# Reading an antibody interface: a DUF5615 protein

The target is a DUF5615 domain-containing protein from Nitrosopumilales; the sequence used here may be just one domain of it. Its site combines a helical surface, a neighboring loop and strands, mixing charged and hydrophobic side chains.

Target sequence: MSDIEFLIDENILGLDRFLDGYEIKYRKIGDPDCPKRGSKDPEVAKFAQKNKLVVLTNDDKLTKQCDLLDVEYLFMDLRDFAKKVNEYSKSH

Starting antibody Fv: VH: QVKLVESGGGVVQPGRSLRLSCEASGFTFDRYQDHWVRQAPGKGLEWVAVIFHDPSMIYYADSVKGRFTISRDNSKNTVFMQMDSLRAEDTAVYYCHRLEILLLRIFSYWGQGTLVTVSS VL: DIQMTQSPSTLSASVGDRVTITCRASQFIDDNLAWYQQKPGKAPKLLIYKIDNLASGVPSRFSGSGSETHFTLTISSLQPDDVATYYCQEKSGYLVTFGQGTKVEIK

Folding the sequences together gives this model.
Amino acid sequence: MSDIEFLIDENILGLDRFLDGYEIKYRKIGDPDCPKRGSKDPEVAKFAQKNKLVVLTNDDKLTKQCDLLDVEYLFMDLRDFAKKVNEYSKSH
Amino acid sequence: QVKLVESGGGVVQPGRSLRLSCEASGFTFDRYQDHWVRQAPGKGLEWVAVIFHDPSMIYYADSVKGRFTISRDNSKNTVFMQMDSLRAEDTAVYYCHRLEILLLRIFSYWGQGTLVTVSS
Amino acid sequence: DIQMTQSPSTLSASVGDRVTITCRASQFIDDNLAWYQQKPGKAPKLLIYKIDNLASGVPSRFSGSGSETHFTLTISSLQPDDVATYYCQEKSGYLVTFGQGTKVEIK
Repeated sequence: MSDIEFLIDENILGLDRFLDGYEIKYRKIGDPDCPKRGSKDPEVAKFAQKNKLVVLTNDDKLTKQCDLLDVEYLFMDLRDFAKKVNEYSKSH
Repeated sequence: QVKLVESGGGVVQPGRSLRLSCEASGFTFDRYQDHWVRQAPGKGLEWVAVIFHDPSMIYYADSVKGRFTISRDNSKNTVFMQMDSLRAEDTAVYYCHRLEILLLRIFSYWGQGTLVTVSS
Repeated sequence: DIQMTQSPSTLSASVGDRVTITCRASQFIDDNLAWYQQKPGKAPKLLIYKIDNLASGVPSRFSGSGSETHFTLTISSLQPDDVATYYCQEKSGYLVTFGQGTKVEIK
């Protein structure tokens, strides 16, 4: 099984330092070989398609472009974290 | 793995309506697309419509736009296609086709098809 | 609209022959090309996606190649089980287009 490489979307760039602890291979928007910050969603999705990257994002519009191009992604859903906050508030 | 079963085909007169169903069962992934693909007798495959796991993403072939409506009921794991204003050229076997993506691989599942015949 | 044109329409070959089917897109479709196999009376089956990626369970005698607008499906050594109609498909935008099909027969 070859290692999967990820592409970190510009809205969640801070994820990189947490992934470093898990030996996860990734690139980021804004890196020299990647689309620049501010790049359009279709361009980002196309780059991921060409380079066989799994996109990491919290941006709904980017996920739709990925879906159109059959690009795999992991969506950071803030509703999941909000659910955790609600559970904490009700048990304390 | 996914198993797909279509139903709702039949013989109808032009101008009438039919509703096709495609029930999915088995182990599924988060990223998928449900397509309808039809095949007229003795002819090739023709793509008709798609609904993504994100149900706001729905697209139609020009030949059916405005007449056919694809939808999904997640509680029943079922995709529907409402076919209104049917024409003779809509006569075909209608297949349900699911694409799933996981770990950079594409998985493709097809139902057995359901026959729709539109004739006077 | 993108048109997908397959060649030949019908192909007759002997067991063990190398078979090549071509597919030509009317516009640039990048890597968004798949091949499907359909045996008589059966639903289609995915063979190859993204030009050259073999789908799970597909024999290694099948391979794909091409780029931009010209694509090929190759069967390195034709087997009786390979008698079928083959379709190319593009999925480069909102819409999906199949080629008209290539029927492969054994002599």

Numbering runs sequentially along each chain rather than by an antibody convention. All structures and effects on binding described here are computed, and none is measured in a laboratory.

At the start, heavy CDR-H2 lies against target Lys64, Asp67 and Leu68, while CDR-H3 reaches Glu72, Ile4 and Val54. Both chains contact target Asp70. Each mutant is built on, and compared with, the best design so far, called the incumbent.

## 1. Light position 93

The mutant has glutamate in place of light Gly93, a CDR-L3 residue that only grazes target Leu68. It comes out ahead in the prediction and becomes the incumbent.

Glu93 packs against Leu68, probably using the methylene groups that glycine lacks. Light Lys91 also gains packing on target Asp70, and light Asn32 shifts its hydrogen bond from target Gln49 to Asp70.

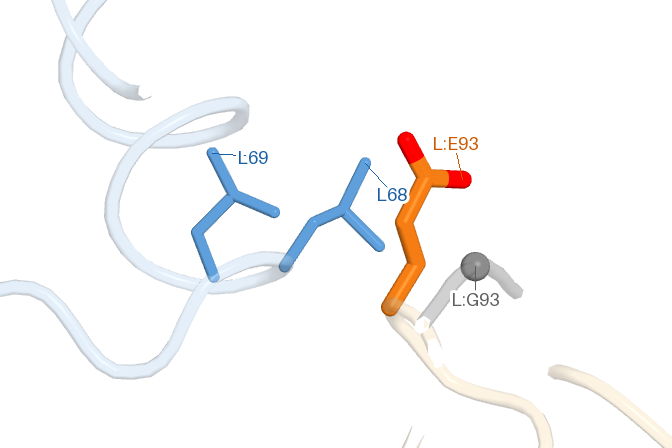
Glutamate in place of light Gly93 near target Leu68 and Leu69, with the old side chain gray, the new one orange and target residues blue. These views use one predicted model apiece and draw its polar contacts as dashes; the text goes by what most predictions agree on, which may be fewer bonds.

## 2. Heavy position 52

Methionine goes in place of heavy Phe52, which rests on target Asp67 from CDR-H2. Predicted binding is sharply reduced, and the incumbent stays.

No reliable bound arrangement emerges, so new contacts cannot be read. A flexible chain may be a poor replacement for a flat, rigid ring against this helix.

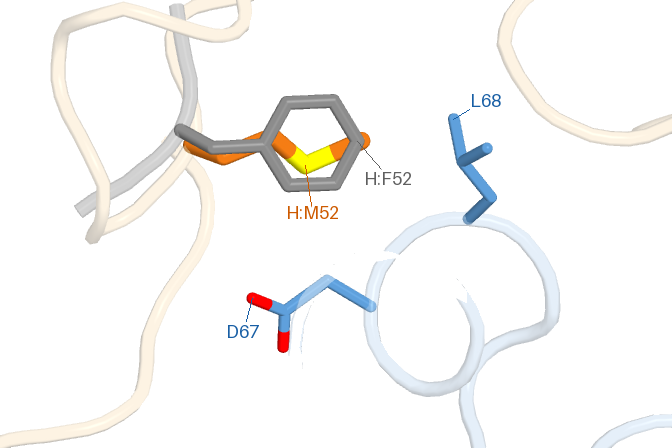
Methionine in place of heavy Phe52, with target Asp67 and Leu68.

## 3. Heavy position 104

Next is serine in place of heavy Leu104, whose side chain meets target Val54 and whose backbone hydrogen-bonds to Glu72. The substitution is predicted to be harmful and is dropped.

The backbone bond survives, but the Val54 contact disappears, as does some packing on target Asp67 and Asp70. Serine is probably too small and polar to cover this hydrophobic patch.

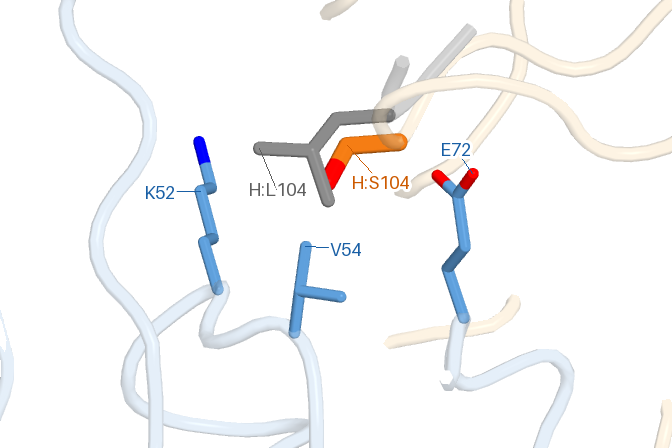
Serine in place of heavy Leu104, with target Lys52, Val54 and Glu72.

## 4. Heavy position 105

This mutant carries lysine in place of heavy Arg105, which has no persistent contact with the target. Predicted binding is essentially unchanged, so arginine stays.

Lysine finds no partner either, and heavy His53 loses its packing on target Asp67 without evident cost. Keeping the charge at a noncontacting position plausibly disturbs little.

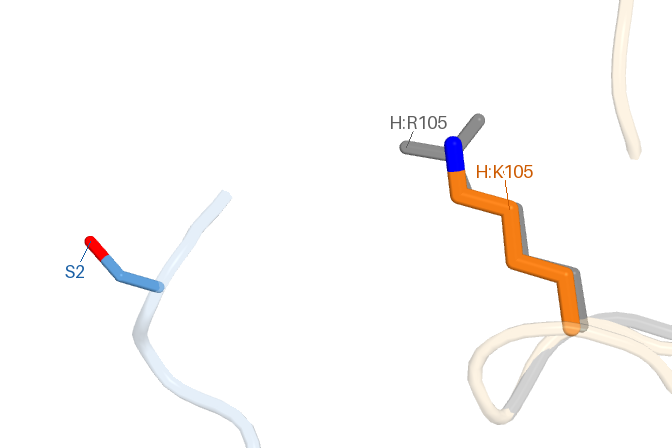
Lysine in place of heavy Arg105, with target Ser2.

## 5. Heavy position 59

Consider valine in place of heavy Tyr59, which lies against target Leu68. The mutant comes out behind in the prediction and is set aside.

Valine makes no lasting contact, and heavy His53 and Met57 lose packing on target Asp67. The short side chain apparently cannot reach Leu68, which may loosen the rest of CDR-H2.

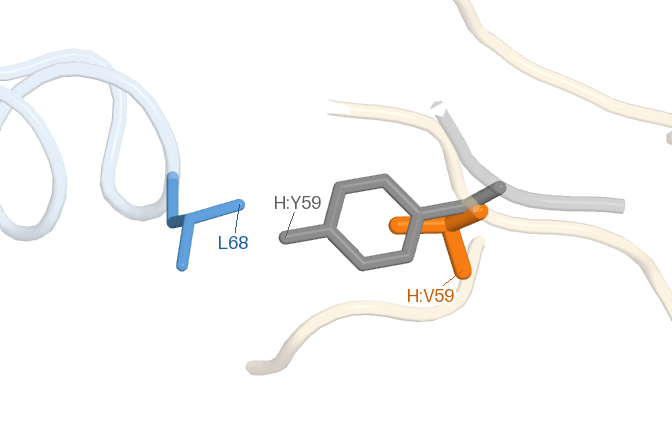
Valine in place of heavy Tyr59, with target Leu68.

## 6. Heavy position 106

Here we have tyrosine in place of heavy Ile106, a CDR-H3 residue without a regular target partner. The substitution is predicted to stabilize the complex and is carried forward.

Tyr106 only brushes target Asp70. Light Asn32 returns from Asp70 to Gln49, while heavy His53 and Leu103 lose packing on target Asp67 and Ile4, respectively. These contacts do not clearly explain the gain.

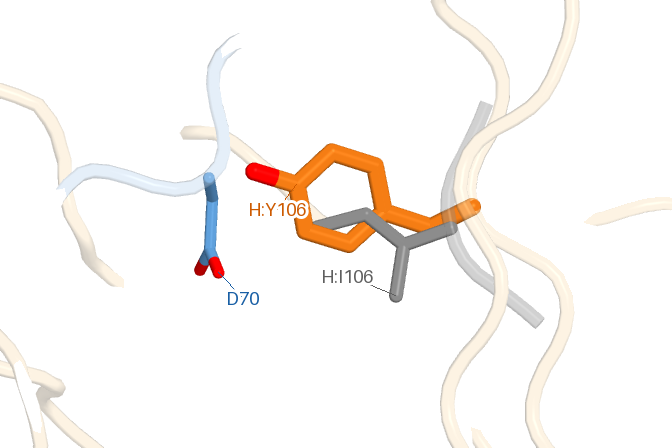
Tyrosine in place of heavy Ile106, with target Asp70.

## 7. Heavy positions 33, 99, 104 and 106

The heavy chain receives asparagine in place of both Gln33 and Leu99, glutamate in place of Leu104, and arginine in place of Tyr106. Gln33 hydrogen-bonds to target Asp70, which Leu99 and Tyr106 graze; Leu104 packs on Ile4 and Val54 and bonds through its backbone to Glu72. Together the substitutions are predicted to be very harmful, and none is kept.

The model cannot place this antibody with confidence. A carboxylate on a hydrophobic patch near Glu72 is a plausible liability, but no single substitution can be blamed.

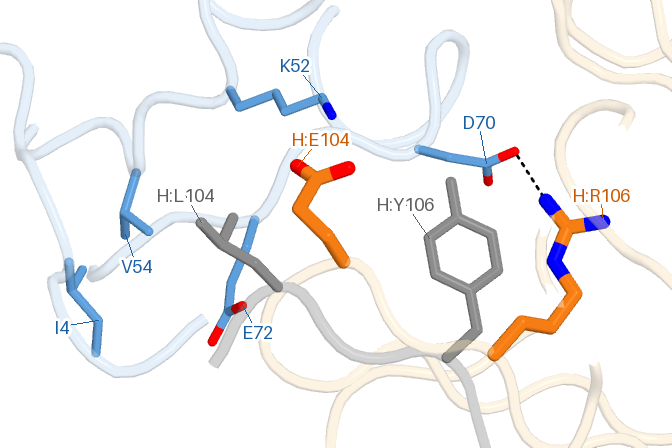
Glutamate in place of heavy Leu104 and arginine in place of heavy Tyr106, with target Ile4, Lys52, Val54, Asp70 and Glu72.

## 8. Light position 32

Serine is tried in place of light Asn32, the CDR-L1 residue hydrogen-bonded to target Gln49. The substitution is predicted to be harmless but offers no gain, so the incumbent stands.

Serine makes only marginal contact with Gln49. That hydrogen bond therefore seems dispensable, at least when the replacement is small and polar.

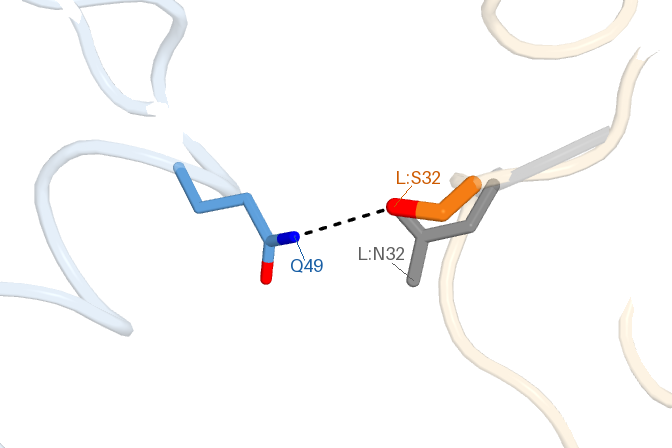
Serine in place of light Asn32, with target Gln49.

## 9. Light position 93

Now aspartate stands in place of light Glu93, which in this incumbent only skims target Leu68 and Leu69. Predicted binding is about the same, and glutamate is retained.

Aspartate skims the same leucines. Either acid appears to suffice, so glutamate's extra length is probably not the source of its earlier advantage over glycine.

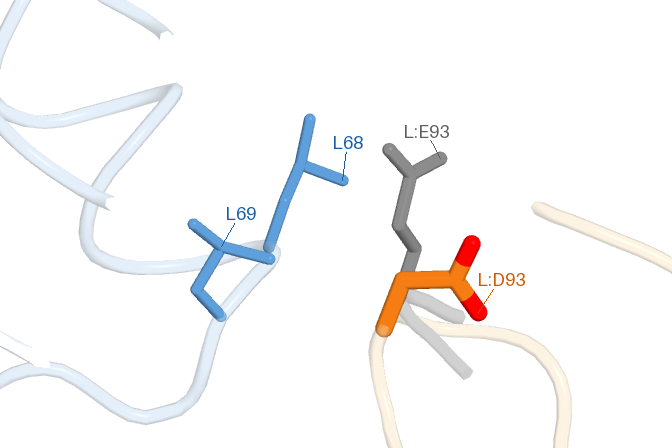
Aspartate in place of light Glu93, with target Leu68 and Leu69.

## 10. Heavy position 52

This mutant puts asparagine in place of heavy Phe52, the ring on target Asp67. It is predicted to destabilize the complex and is not adopted.

Asparagine scarcely reaches Asp67. Heavy His53 loses its hydrogen bonds to target Asp67 and Tyr73, and heavy Met57 loses its Asp67 packing, although light Glu93 and Tyr94 gain packing on the helix. Taken with methionine, this suggests that the ring helps seat the surrounding loop.

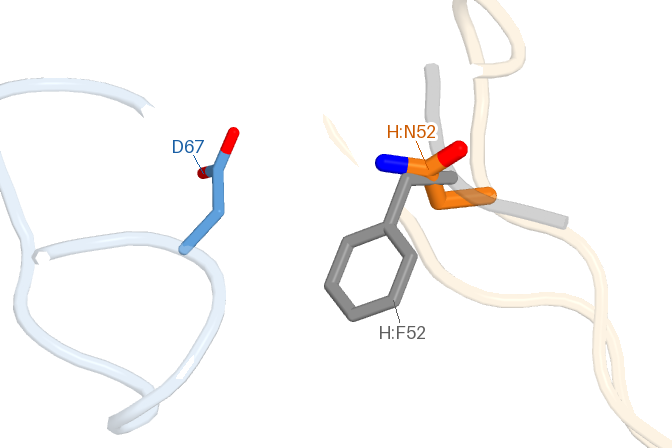
Asparagine in place of heavy Phe52, with target Asp67.

## 11. Heavy positions 33, 99 and 102, and light position 32

The substitutions are glutamate in place of heavy Gln33, aspartate in place of heavy Leu99, phenylalanine in place of heavy Leu102, and tyrosine in place of light Asn32. Gln33 and Asn32 hydrogen-bond to target Asp70 and Gln49, respectively, while Leu99 grazes Asp70 and Leu102 grazes Glu72. The mutant falls far behind in the prediction and is discarded.

Its position on the target is too uncertain to assign contacts. The new acids may repel Asp70, and tyrosine may crowd the interface, but these effects cannot be separated.

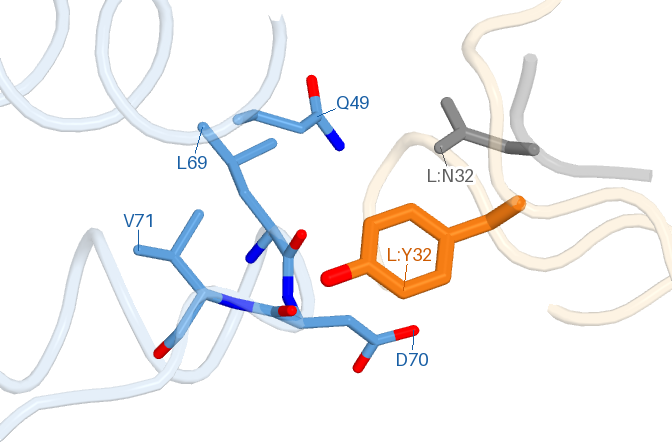
Tyrosine in place of light Asn32, laid onto the earlier design's pose, with target Gln49, Leu69, Asp70 and Val71.

## 12. Heavy positions 31 and 59, and light positions 93 and 94

The heavy chain takes histidine in place of Arg31 and leucine in place of Tyr59; the light chain takes isoleucine in place of Glu93 and leucine in place of Tyr94. Arg31 packs on target Tyr73, both tyrosines pack on Leu68, and Glu93 lightly touches Leu68 and Leu69. Predicted binding is greatly reduced, leaving the incumbent in place.

His31 keeps the Tyr73 contact, Ile93 packs on both target leucines, and heavy Tyr106 gains packing and a hydrogen bond at target Asp70. However, neither new leucine holds on to the target, and heavy His53 loses its hydrogen bonds. Removing the rings around Leu68 is a likely contributor, consistent with mutant 5.

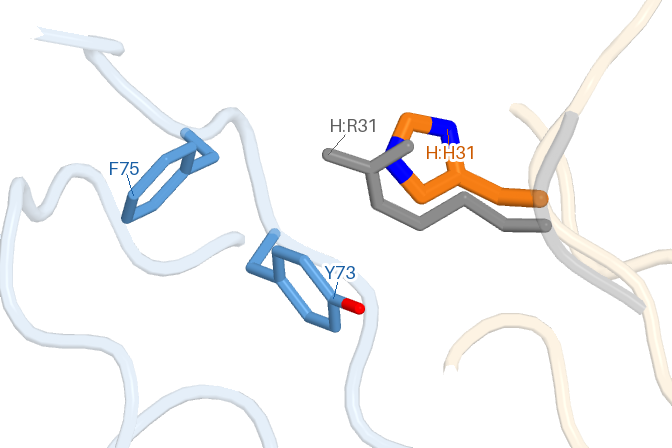
Histidine in place of heavy Arg31, with target Tyr73 and Phe75.

## 13. Heavy position 103

We turn to phenylalanine in place of heavy Leu103, which engages target Glu72 through a backbone hydrogen bond. Predicted binding is improved, and this mutant becomes the incumbent.

Phe103 keeps that bond and packs on target Ile4, although light Asn32 loses its bond to Gln49. The larger ring probably covers hydrophobic surface that leucine reaches only inconsistently.

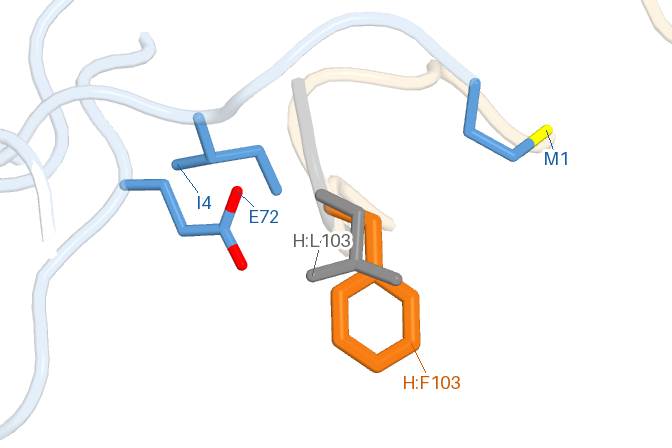
Phenylalanine in place of heavy Leu103, with target Met1, Ile4 and Glu72.

## 14. Heavy positions 52, 99 and 100, and light position 51

This mutant has tyrosine in place of heavy Phe52, phenylalanine in place of heavy Leu99, glutamine in place of heavy Glu100, and valine in place of light Ile51. Phe52 packs on target Asp67, Leu99 brushes Asp70, and the other two lack stable target contacts. The combination is predicted to be helpful, and all four substitutions pass into the new incumbent.

Tyr52 preserves the ring on Asp67, and Phe99 packs on Asp70; Gln100 and Val51 remain out of contact. Heavy Ile101 gains packing on target Glu72, and light Asn32 regains its Gln49 bond. Fuller packing and less negative charge near an acidic loop could both help, but neither is tested alone.

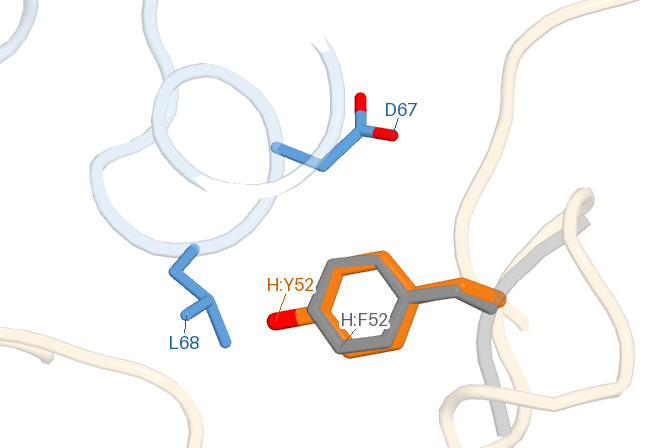
Tyrosine in place of heavy Phe52, with target Asp67 and Leu68.

## 15. Light position 32

Leucine goes in place of light Asn32, which hydrogen-bonds to target Gln49. The prediction puts this mutant behind, so asparagine remains.

Leucine gives up the bond and packs on target Leu69 and Asp70. Since serine is tolerated without that bond, the likelier problem is nonpolar bulk beside the Asp70 carboxylate.

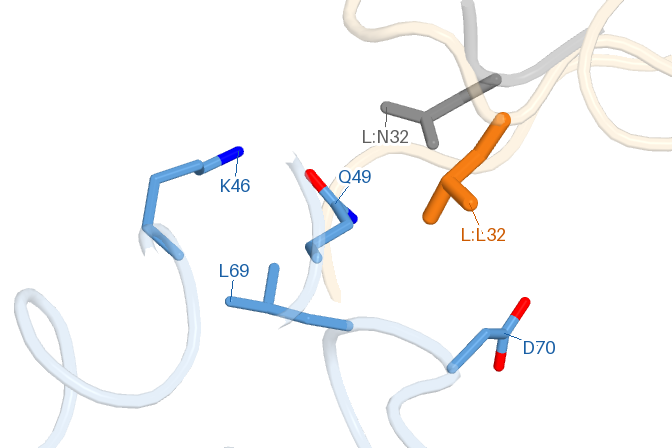
Leucine in place of light Asn32, with target Lys46, Gln49, Leu69 and Asp70.

## 16. Heavy positions 52 and 101, and light positions 93 and 94

Here the substitutions are histidine in place of heavy Tyr52, asparagine in place of heavy Ile101, and phenylalanine in place of both light Glu93 and light Tyr94. Tyr52 packs on target Asp67, Ile101 on Asp70 and Glu72, and Tyr94 on Leu68, while Glu93 grazes Leu68 and Leu69. The set is predicted to destabilize the complex severely and is rejected.

No trustworthy complex is obtained. Disturbing the helix and loop contacts at once may be too much, but individual costs are unknown.

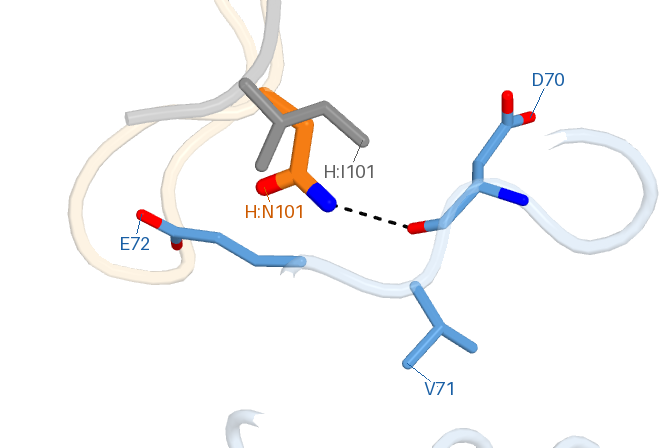
Asparagine in place of heavy Ile101, with target Asp70, Val71 and Glu72.

## 17. Heavy position 103

The mutant has tyrosine in place of heavy Phe103, which now packs on target Met1 and Ile4 and bonds through its backbone to Glu72. Predicted binding is effectively unchanged, and phenylalanine stays.

Tyrosine keeps the Ile4 and Glu72 contacts but loses Met1, while light Glu93 gains packing on target Leu68. The ring seems to be what matters, with the hydroxyl adding no clear benefit.

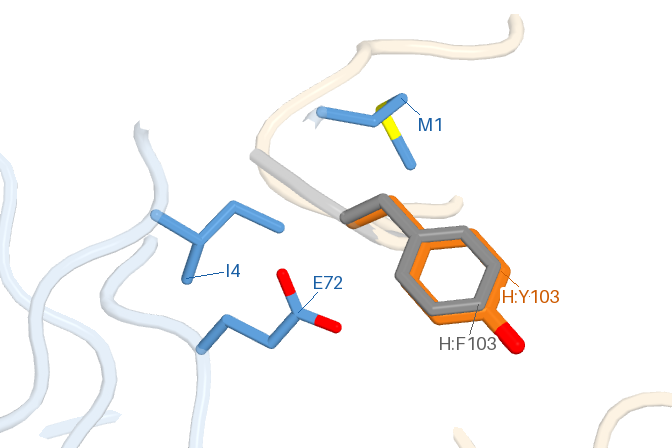
Tyrosine in place of heavy Phe103, with target Met1, Ile4 and Glu72.

## What this target wants from a binder

The best design is mutant 14, which comes out far ahead of the start in the prediction and has a confidently modelled interface. It carries heavy Tyr52, Phe99, Gln100, Phe103 and Tyr106, with light Val51 and Glu93.

Final sequences: VH: QVKLVESGGGVVQPGRSLRLSCEASGFTFDRYQDHWVRQAPGKGLEWVAVIYHDPSMIYYADSVKGRFTISRDNSKNTVFMQMDSLRAEDTAVYYCHRFQILFLRYFSYWGQGTLVTVSS VL: DIQMTQSPSTLSASVGDRVTITCRASQFIDDNLAWYQQKPGKAPKLLIYKVDNLASGVPSRFSGSGSETHFTLTISSLQPDDVATYYCQEKSEYLVTFGQGTKVEIK

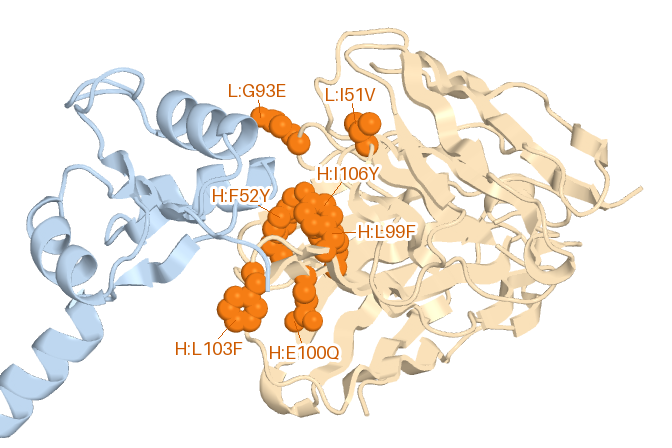
The final complex, with the target pale blue, the binder pale orange and the side chains that differ from the start as orange spheres.

Along the target helix, the predictions favor aromatic rings: phenylalanine or tyrosine at heavy 52 against Asp67, and tyrosine at heavy 59 against Leu68, which light Tyr94 also contacts. Nearby, heavy His53 hydrogen-bonds to target Asp67 and Tyr73, and heavy Asp54 forms a salt bridge with Lys64, though neither is varied here.

At the hydrophobic patch of target Met1, Ile4 and Val54, they favor an aromatic residue at heavy 103 and leucine at heavy 104, both with backbone bonds to Glu72. Target Asp70 is met by a hydrogen bond from heavy Gln33, a salt bridge from light Lys91, and packing from heavy Phe99 and Ile101. Around it, tyrosine is preferred to isoleucine at heavy 106, light 32 suits a small polar residue, and light 93 accepts either acid.

The predictions argue against losing the rings at heavy 52 and 59, making heavy 104 small and polar, or putting hydrophobic bulk at light 32. Extra acids facing target Asp70 or Glu72 also look unfavorable, although that evidence comes only from combined substitutions.